# Designing an antibody against a Chloroflexota cupin

The target is a cupin type-2 domain-containing protein from Chloroflexota.

Target sequence, whose residues are cited without a prefix: MPIQAKNSEVSARSIKVVEGKETHGDIRMKLMMSGDQMNMLEIKYAPGAGAPLHIHQHETVCYVVEGKVRITVGEEVFELGAGDSCIHPAGIPHGIEGVEQATVLEIKSPAQAIEQFLGTTS

Starting antibody Fv, with heavy (H:) and light (L:) chains each numbered sequentially: VH: EVQLVESGGGLVRPGRSLRLSCTVSGFTSDNYITSWVRQAPGKGLEWISFILSSSGGGTKEYAASVKGRFTISRDDSKNIAYLQMNSLKTEDTAVYYCTRLEYWYDGEIFLIEKIVWGQGTTVTVSS VL: DIQMTQSPSSLSASVGDRVTITCRTSQDVLAFLAWYQQKPGKAPKLLIFDVDELDTGVPSRFSGSGSGTVFTLTISSLQPEDFAAYYCQQLKEAPYTFGQGTRLEIK

Structure prediction before any mutation:
Amino acid sequence: MPIQAKNSEVSARSIKVVEGKETHGDIRMKLMMSGDQMNMLEIKYAPGAGAPLHIHQHETVCYVVEGKVRITVGEEVFELGAGDSCIHPAGIPHGIEGVEQATVLEIKSPAQAIEQFLGTTS
Amino acid sequence: EVQLVESGGGLVRPGRSLRLSCTVSGFTSDNYITSWVRQAPGKGLEWISFILSSSGGGTKEYAASVKGRFTISRDDSKNIAYLQMNSLKTEDTAVYYCTRLEYWYDGEIFLIEKIVWGQGTTVTVSS
Amino acid sequence: DIQMTQSPSSLSASVGDRVTITCRTSQDVLAFLAWYQQKPGKAPKLLIFDVDELDTGVPSRFSGSGSGTVFTLTISSLQPEDFAAYYCQQLKEAPYTFGQGTRLEIK
Repeated sequence: MPIQAKNSEVSARSIKVVEGKETHGDIRMKLMMSGDQMNMLEIKYAPGAGAPLHIHQHETVCYVVEGKVRITVGEEVFELGAGDSCIHPAGIPHGIEGVEQATVLEIKSPAQAIEQFLGTTS
Repeated sequence: EVQLVESGGGLVRPGRSLRLSCTVSGFTSDNYITSWVRQAPGKGLEWISFILSSSGGGTKEYAASVKGRFTISRDDSKNIAYLQMNSLKTEDTAVYYCTRLEYWYDGEIFLIEKIVWGQGTTVTVSS
Repeated sequence: DIQMTQSPSSLSASVGDRVTITCRTSQDVLAFLAWYQQKPGKAPKLLIFDVDELDTGVPSRFSGSGSGTVFTLTISSLQPEDFAAYYCQQLKEAPYTFGQGTRLEIK
């Protein structure tokens, strides 16, 4: 498990599915750090790109590095720009969409069991 | 680099049993899916079974064509996966490949990091 | 089970041609679709995963696209070494079914 990462050396991956739901638009992610207790992701949203409303059991802290995003947490909808932050509490529906080209850092807790995701119970 | 080597293929009569092995080396992840895929002579690829790593709960699945006759298993101390094939039929004649999908998952996002295939082992079921 | 149908089942083309192979699925596989190349007597080789992500070392003349239930593999300028069978596979849910394959012959 690396202790540090240079951003330019981390490969970006397209995010096409979140919690079994298809994303829309171009969303690119870099897994910047992965530890035992938490992960840090850098996510770039093209204008209008985003994930539909979804729920997970880990808490996520978000920080907007640049650009502007629209965020839904529960029934609240708000926009955040560079320097702004929010928290997505565990078990609360949430979603995020780029209002313009945006870069967001997400820090989240460890993962849940994979077997439910892989559709082994179809 | 991840490498998979299958062994245990051969010529057997219908109704008999055979066990295939897949030895894995050079892996970098404890999060993986091991599958068996077969290819009958002149035919396409058929997925037949998988087993998840212990980190994924060790779940097993089978294609209908082999369910009840084949059993997938693994021995983590030896880095070997097995396919026990019982009640073999002539239609089981094929090259059998093991494959390994290494992934990262955080409860929300699933990433495929690597998919690797072995070179295959041939099973011929003939009277 | 998710049924996978490839078209065409075979084709012949000349070096330099643009070739497109289509994979149709019986239900939405989201982005969990891979493409493989298989040369005679060899194991399948991964070309593309997640619809459009090239595996390491795969030439840039290969590309993938599609969504929902229709996906394509494109070879932009066919080379002599591209003579092979090509398969799609869905990885959304078990059984992780393959298309029936497409044989590509080079003239």

All structures and mutational effects here are inferred from computed predictions, not measured.

## The edges of the interface

The first variant, L:L30T, is predicted to leave affinity about where it started. In CDR-L1, L:Leu30 packs against Val17, whereas the smaller, polar threonine leans on Glu22. One contact replaces another, and the starting design remains the current lead.

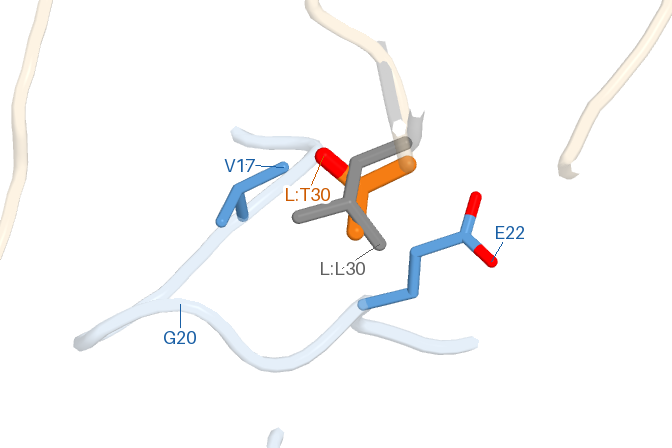
L:L30T near target Val17, Gly20 and Glu22, with the old side chain gray, the new one orange and the target blue. The close-ups each come from a single predicted structure, whose polar contacts are dashed; the text goes by what most predictions agree on, which may be fewer bonds.

H:L52R improves predicted binding and becomes the current lead. The CDR-H2 leucine rests against Glu115 and Leu118, but the arginine only grazes Gly119, and packing on Thr120, Ile114 and Lys108 is lost elsewhere. These contacts do not explain the gain.

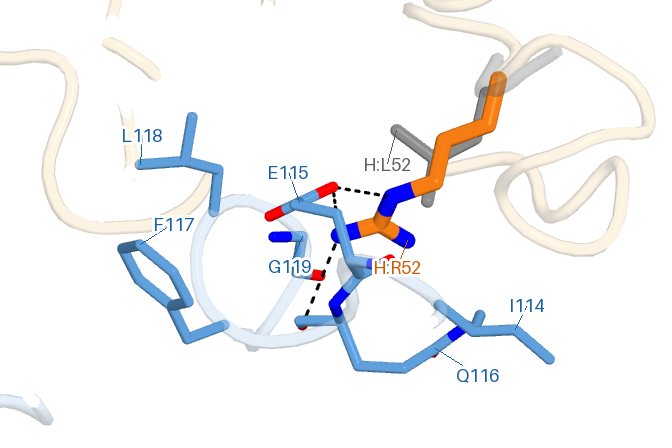
H:L52R beside target residues Ile114 to Gly119.

For H:Y105W/H:D106A/L:E93M, computed affinity is far lower than the current lead's. In CDR-H3, H:Trp105 keeps the tyrosine's contact with Phe117 but trades Ala113 for Ile114. H:Ala106 gives up packing on His58 and a salt bridge to Lys108, while L:Met93 in CDR-L3 forfeits a hydrogen bond to Ser122. Removing these polar partners is a plausible cost, though no one mutation can be blamed.

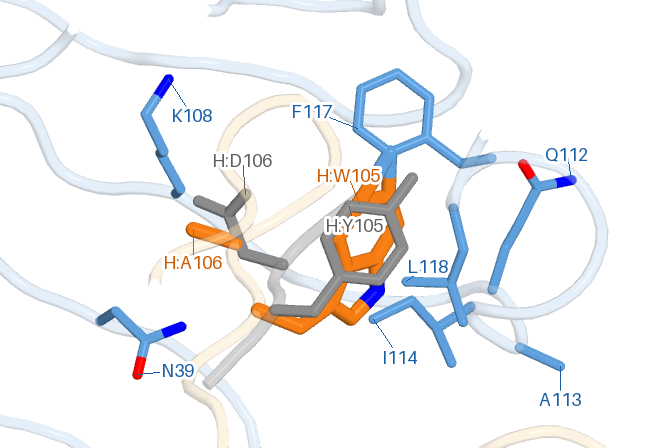
H:Y105W/H:D106A with target Asn39, Lys108, Ala113, Ile114 and Phe117.

With L:D28I, the target should be held about as tightly, so the current lead stays. L:Asp28 in CDR-L1 lies near the similarly charged Glu22, and isoleucine makes no lasting contact. Any repulsion relieved here seems too weak to matter.

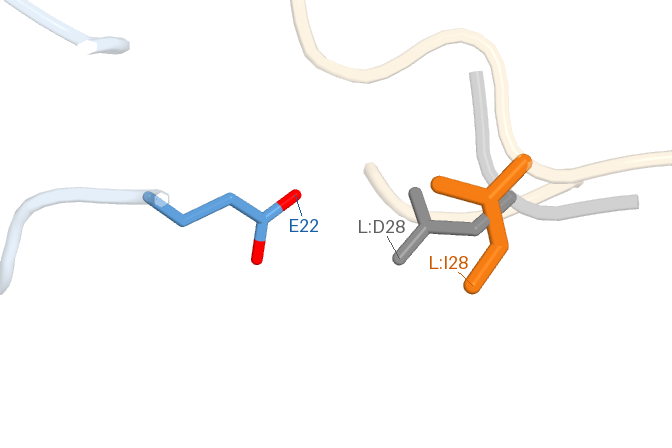
L:D28I near target Glu22.

## CDR-H3 and its neighbors

H:Y103G brings a predicted loss of affinity. The CDR-H3 tyrosine has no stable target contact in the current lead, and glycine only brushes Ile114, so direct contacts offer no explanation. The ring may support the loop's shape, which a flexible glycine would hold less well.

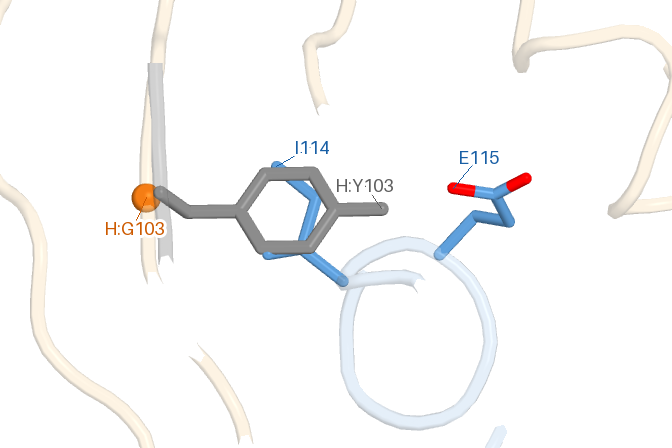
H:Y103G near target Ile114 and Glu115.

H:R52M/H:Y105H/L:D52Y badly hurts modelled binding. H:Met52 packs on Leu118 where arginine only grazed Gly119, and H:His105 keeps Ala113 but exchanges Phe117 for Ile114. In CDR-L2, L:Tyr52 replaces a salt bridge to Lys16 with packing, and L:Asp50 loses its backbone hydrogen bond to that lysine. Weaker charge pairing and the lost aromatic contact could both contribute.

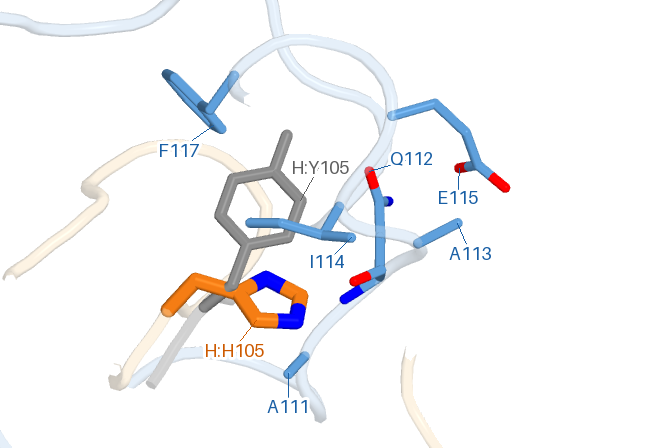
H:Y105H beside target Ala113, Ile114 and Phe117.

The variant L:K92L has a predicted affinity similar to the current lead's and is not kept. The CDR-L3 lysine has no persistent partner, and leucine merely skims Gly119, Thr120 and Ser122. These small residues probably offer little surface for burying a hydrophobic side chain.

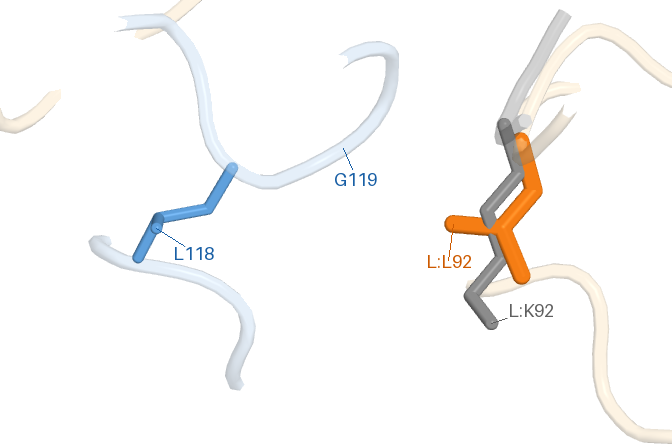
L:K92L near target Leu118 and Gly119.

With H:W104I, the target is expected to be held much more weakly. This CDR-H3 tryptophan lies against Leu31 and Asn39 on the target's strands, while isoleucine reaches only Leu31. New packing elsewhere does not compensate, suggesting that the site needs the broad indole ring and that hydrophobicity alone is insufficient.

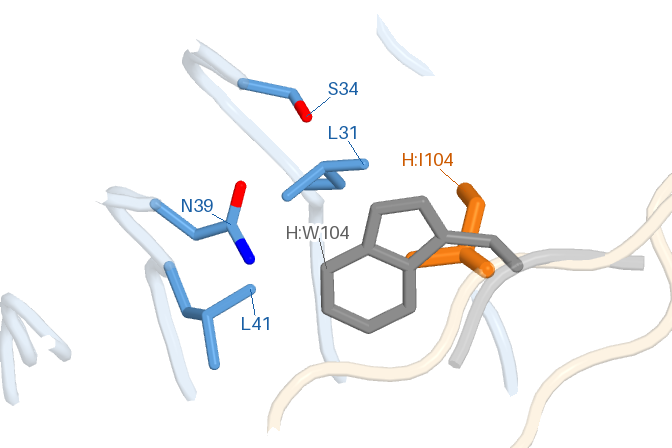
H:W104I with target Leu31, Ser34, Asn39 and Leu41.

## Around the target's C-terminal loop

H:F110G registers a predicted gain in affinity and becomes the current lead. The CDR-H3 phenylalanine packs on Phe117, which glycine scarcely touches. However, H:Arg52 now hydrogen-bonds to the backbone of Phe117 and Leu118, and H:Leu101 packs on Leu118. Removing the ring apparently lets this target loop settle against other partners.

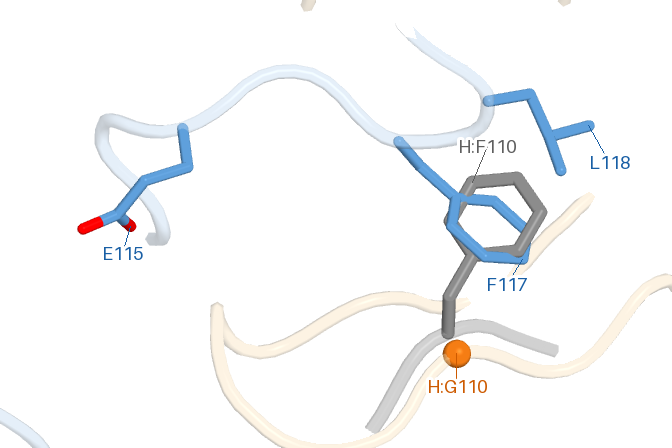
H:F110G near target Glu115, Phe117 and Leu118.

The CDR-H3 variant H:L101M/H:E108N/H:E113D weakens computed binding. H:Met101 preserves packing on Leu118, and H:Asp113 turns a glancing contact with Arg13 into a salt bridge. H:Asn108 keeps the backbone bond to Glu19, but loses the glutamate's hydrogen bonds to His54, His56 and His58, and its salt bridge to Lys108 becomes a hydrogen bond. A shorter, neutral amide probably suits this histidine-rich site poorly, although its effect is not isolated.

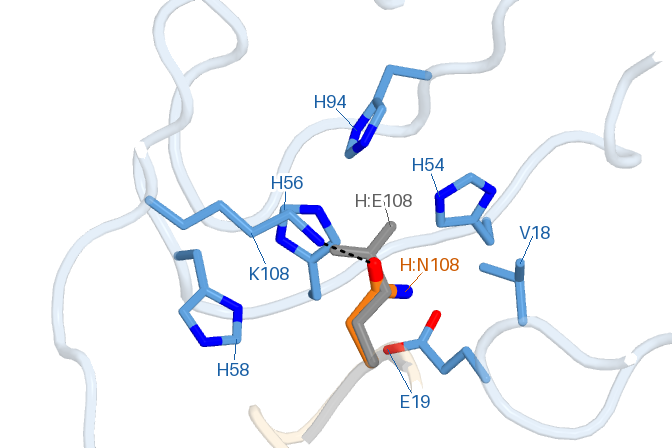
H:E108N with target Glu19, His54, His56, His58 and Lys108.

For H:Y103N, predicted affinity falls far below the current lead's. The tyrosine now packs on Phe117, as does the asparagine, but the mutation disturbs other contacts. H:Arg52 loses its hydrogen bond to Phe117, H:Trp104 its bond to Ser34, and H:Tyr105 its packing on Glu115. As with glycine, the result suggests that the ring organizes its surroundings.

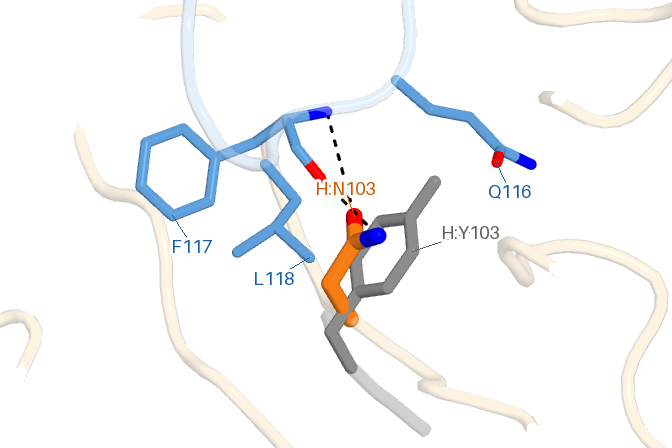
H:Y103N beside target Gln116, Phe117 and Leu118.

H:G56D should hold the target about equally well, and the current lead is unchanged. Both residues at this CDR-H2 position make a backbone hydrogen bond to Gln116, an interaction that needs no particular side chain. Aspartate adds packing on Gln116, perhaps offset by contacts lost elsewhere with Glu115 and Gly119.

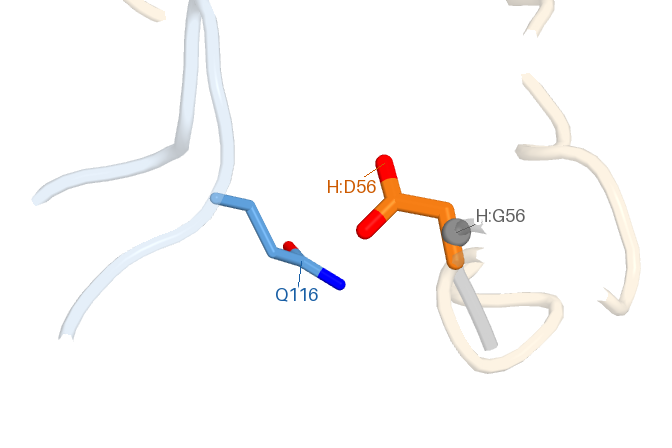
H:G56D beside target Gln116.

H:I112W carries a predicted loss of affinity. Like the CDR-H3 isoleucine, tryptophan makes a backbone hydrogen bond to Arg13 and packs on Phe117 and Leu118. Yet H:Ile33 and H:Leu101 lose Leu118, and H:Arg52 loses its bond to Phe117. The larger side chain probably crowds the target loop away from them.

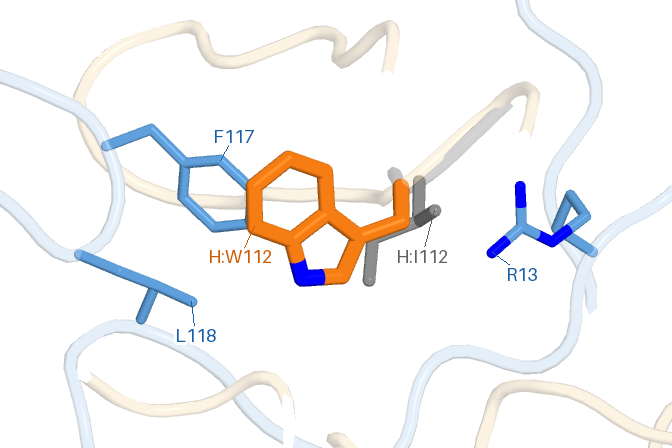
H:I112W with target Arg13, Phe117 and Leu118.

H:R52L/H:S55G/H:G110F, which restores two starting residues, sharply weakens modelled binding. H:Leu52 packs on Glu115 but cannot make the arginine's hydrogen bonds to Gln116 and the backbone of Phe117 and Leu118. H:Phe110 presses on Ile114 and Phe117, while H:Leu101 loses Leu118. Neither residue at position 55 in CDR-H2 has a steady target contact. The loss is consistent with undoing both earlier gains.

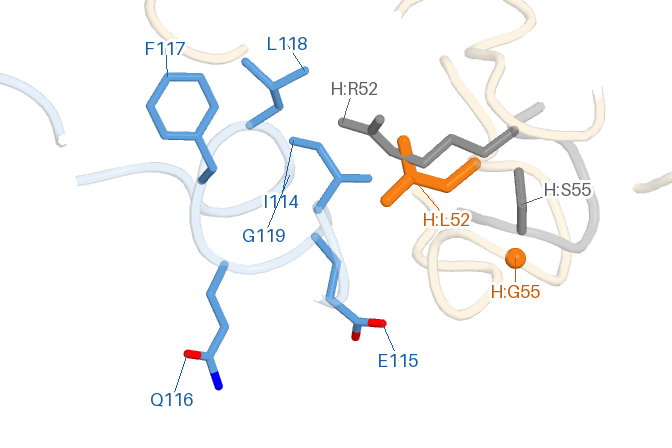
H:R52L/H:S55G beside target residues Ile114 to Gly119.

## The light-chain aromatics

H:G58E/L:F32Y/L:Y96F has higher predicted affinity and becomes the current lead. Position 58 in CDR-H2 makes no stable target contact before or after, and L:Tyr32 in CDR-L1 retains the phenylalanine's packing on Val17, Phe117 and Leu118. In CDR-L3, L:Phe96 exchanges a hydrogen bond to the Leu118 backbone for packing on Leu118 and Gly119, and H:Phe50 also gains Gly119. A snugger nonpolar fit may help, but the three mutations cannot be separated.

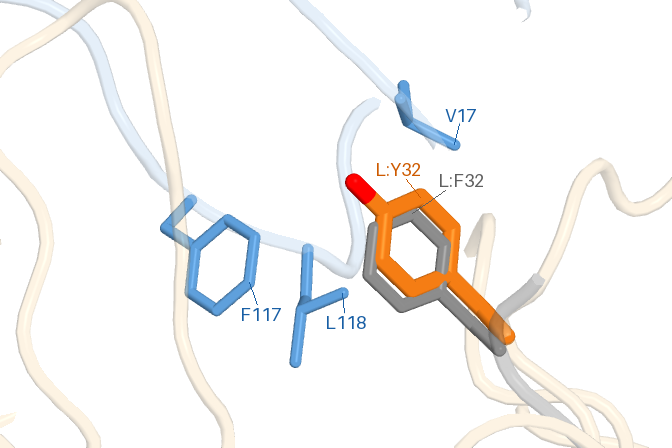
L:F32Y with target Val17, Phe117 and Leu118.

With H:L101I/H:G110A/L:Y32N, the target is expected to be held far more weakly, so the current lead stands. H:Ile101 still packs on Leu118, and H:Ala110 adds packing on Phe117. L:Asn32, however, loses Val17 and hardly reaches Phe117 or Leu118. Replacing a ring that spans these hydrophobic residues with a small amide is a likely cost, though renewed crowding at position 110 may contribute.

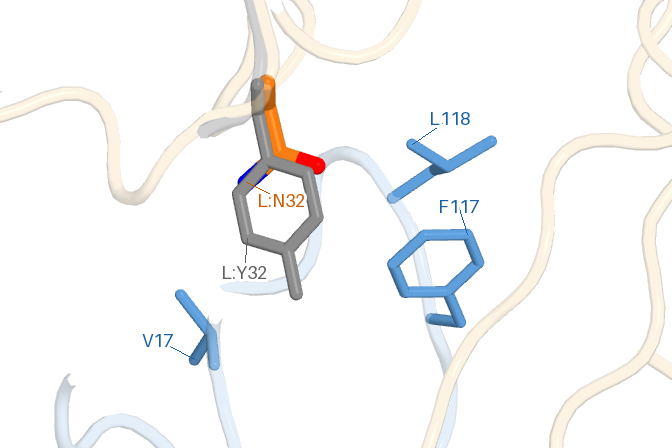
L:Y32N with target Val17, Phe117 and Leu118.

## The assembled interface

The best design carries H:L52R/H:G58E/H:F110G/L:F32Y/L:Y96F. It is predicted to bind far better than the starting design, with a confidently modelled interface.

Final sequence: VH: EVQLVESGGGLVRPGRSLRLSCTVSGFTSDNYITSWVRQAPGKGLEWISFIRSSSGGETKEYAASVKGRFTISRDDSKNIAYLQMNSLKTEDTAVYYCTRLEYWYDGEIGLIEKIVWGQGTTVTVSS VL: DIQMTQSPSSLSASVGDRVTITCRTSQDVLAYLAWYQQKPGKAPKLLIFDVDELDTGVPSRFSGSGSGTVFTLTISSLQPEDFAAYYCQQLKEAPFTFGQGTRLEIK

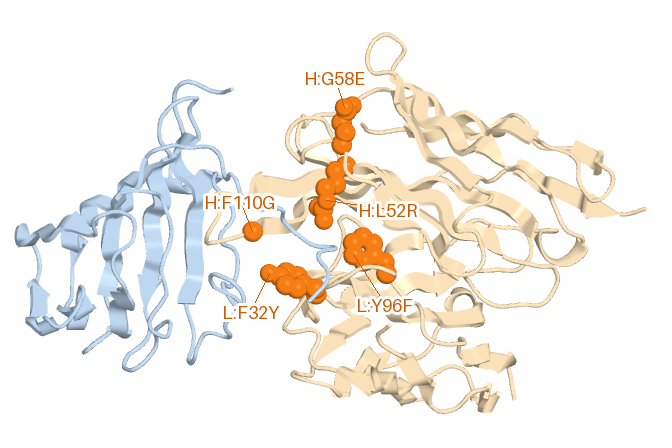
The final complex, with the target pale blue, the binder pale orange and side chains that differ from the start as orange spheres.

The predictions favor a close but uncrowded fit around the target's Phe117 and Leu118. Aromatic rings at H:Tyr103, H:Tyr105, L:Tyr32 and L:Phe96 combine with aliphatic H:Leu101 and H:Ile112, while H:Gly110 leaves room and H:Arg52 hydrogen-bonds to the loop's backbone. On the strands, the patch formed by Leu31, Ser34, Asn39 and Leu41 favors the large ring of H:Trp104.

Acidic side chains appear to suit the polar sites, though the evidence comes from combined mutations. H:Glu108 meets His54, His56 and His58 and shares Lys108 with H:Asp106, while L:Asp50 and L:Asp52 pair with Arg13 and Lys16.

The predictions argue against shrinking H:Tyr103 or H:Trp104, placing large rings at heavy-chain positions 110 and 112, or neutralizing these salt bridges. The substitutions tried at light-chain positions 28, 30 and 92 and heavy-chain position 56 make little computed difference.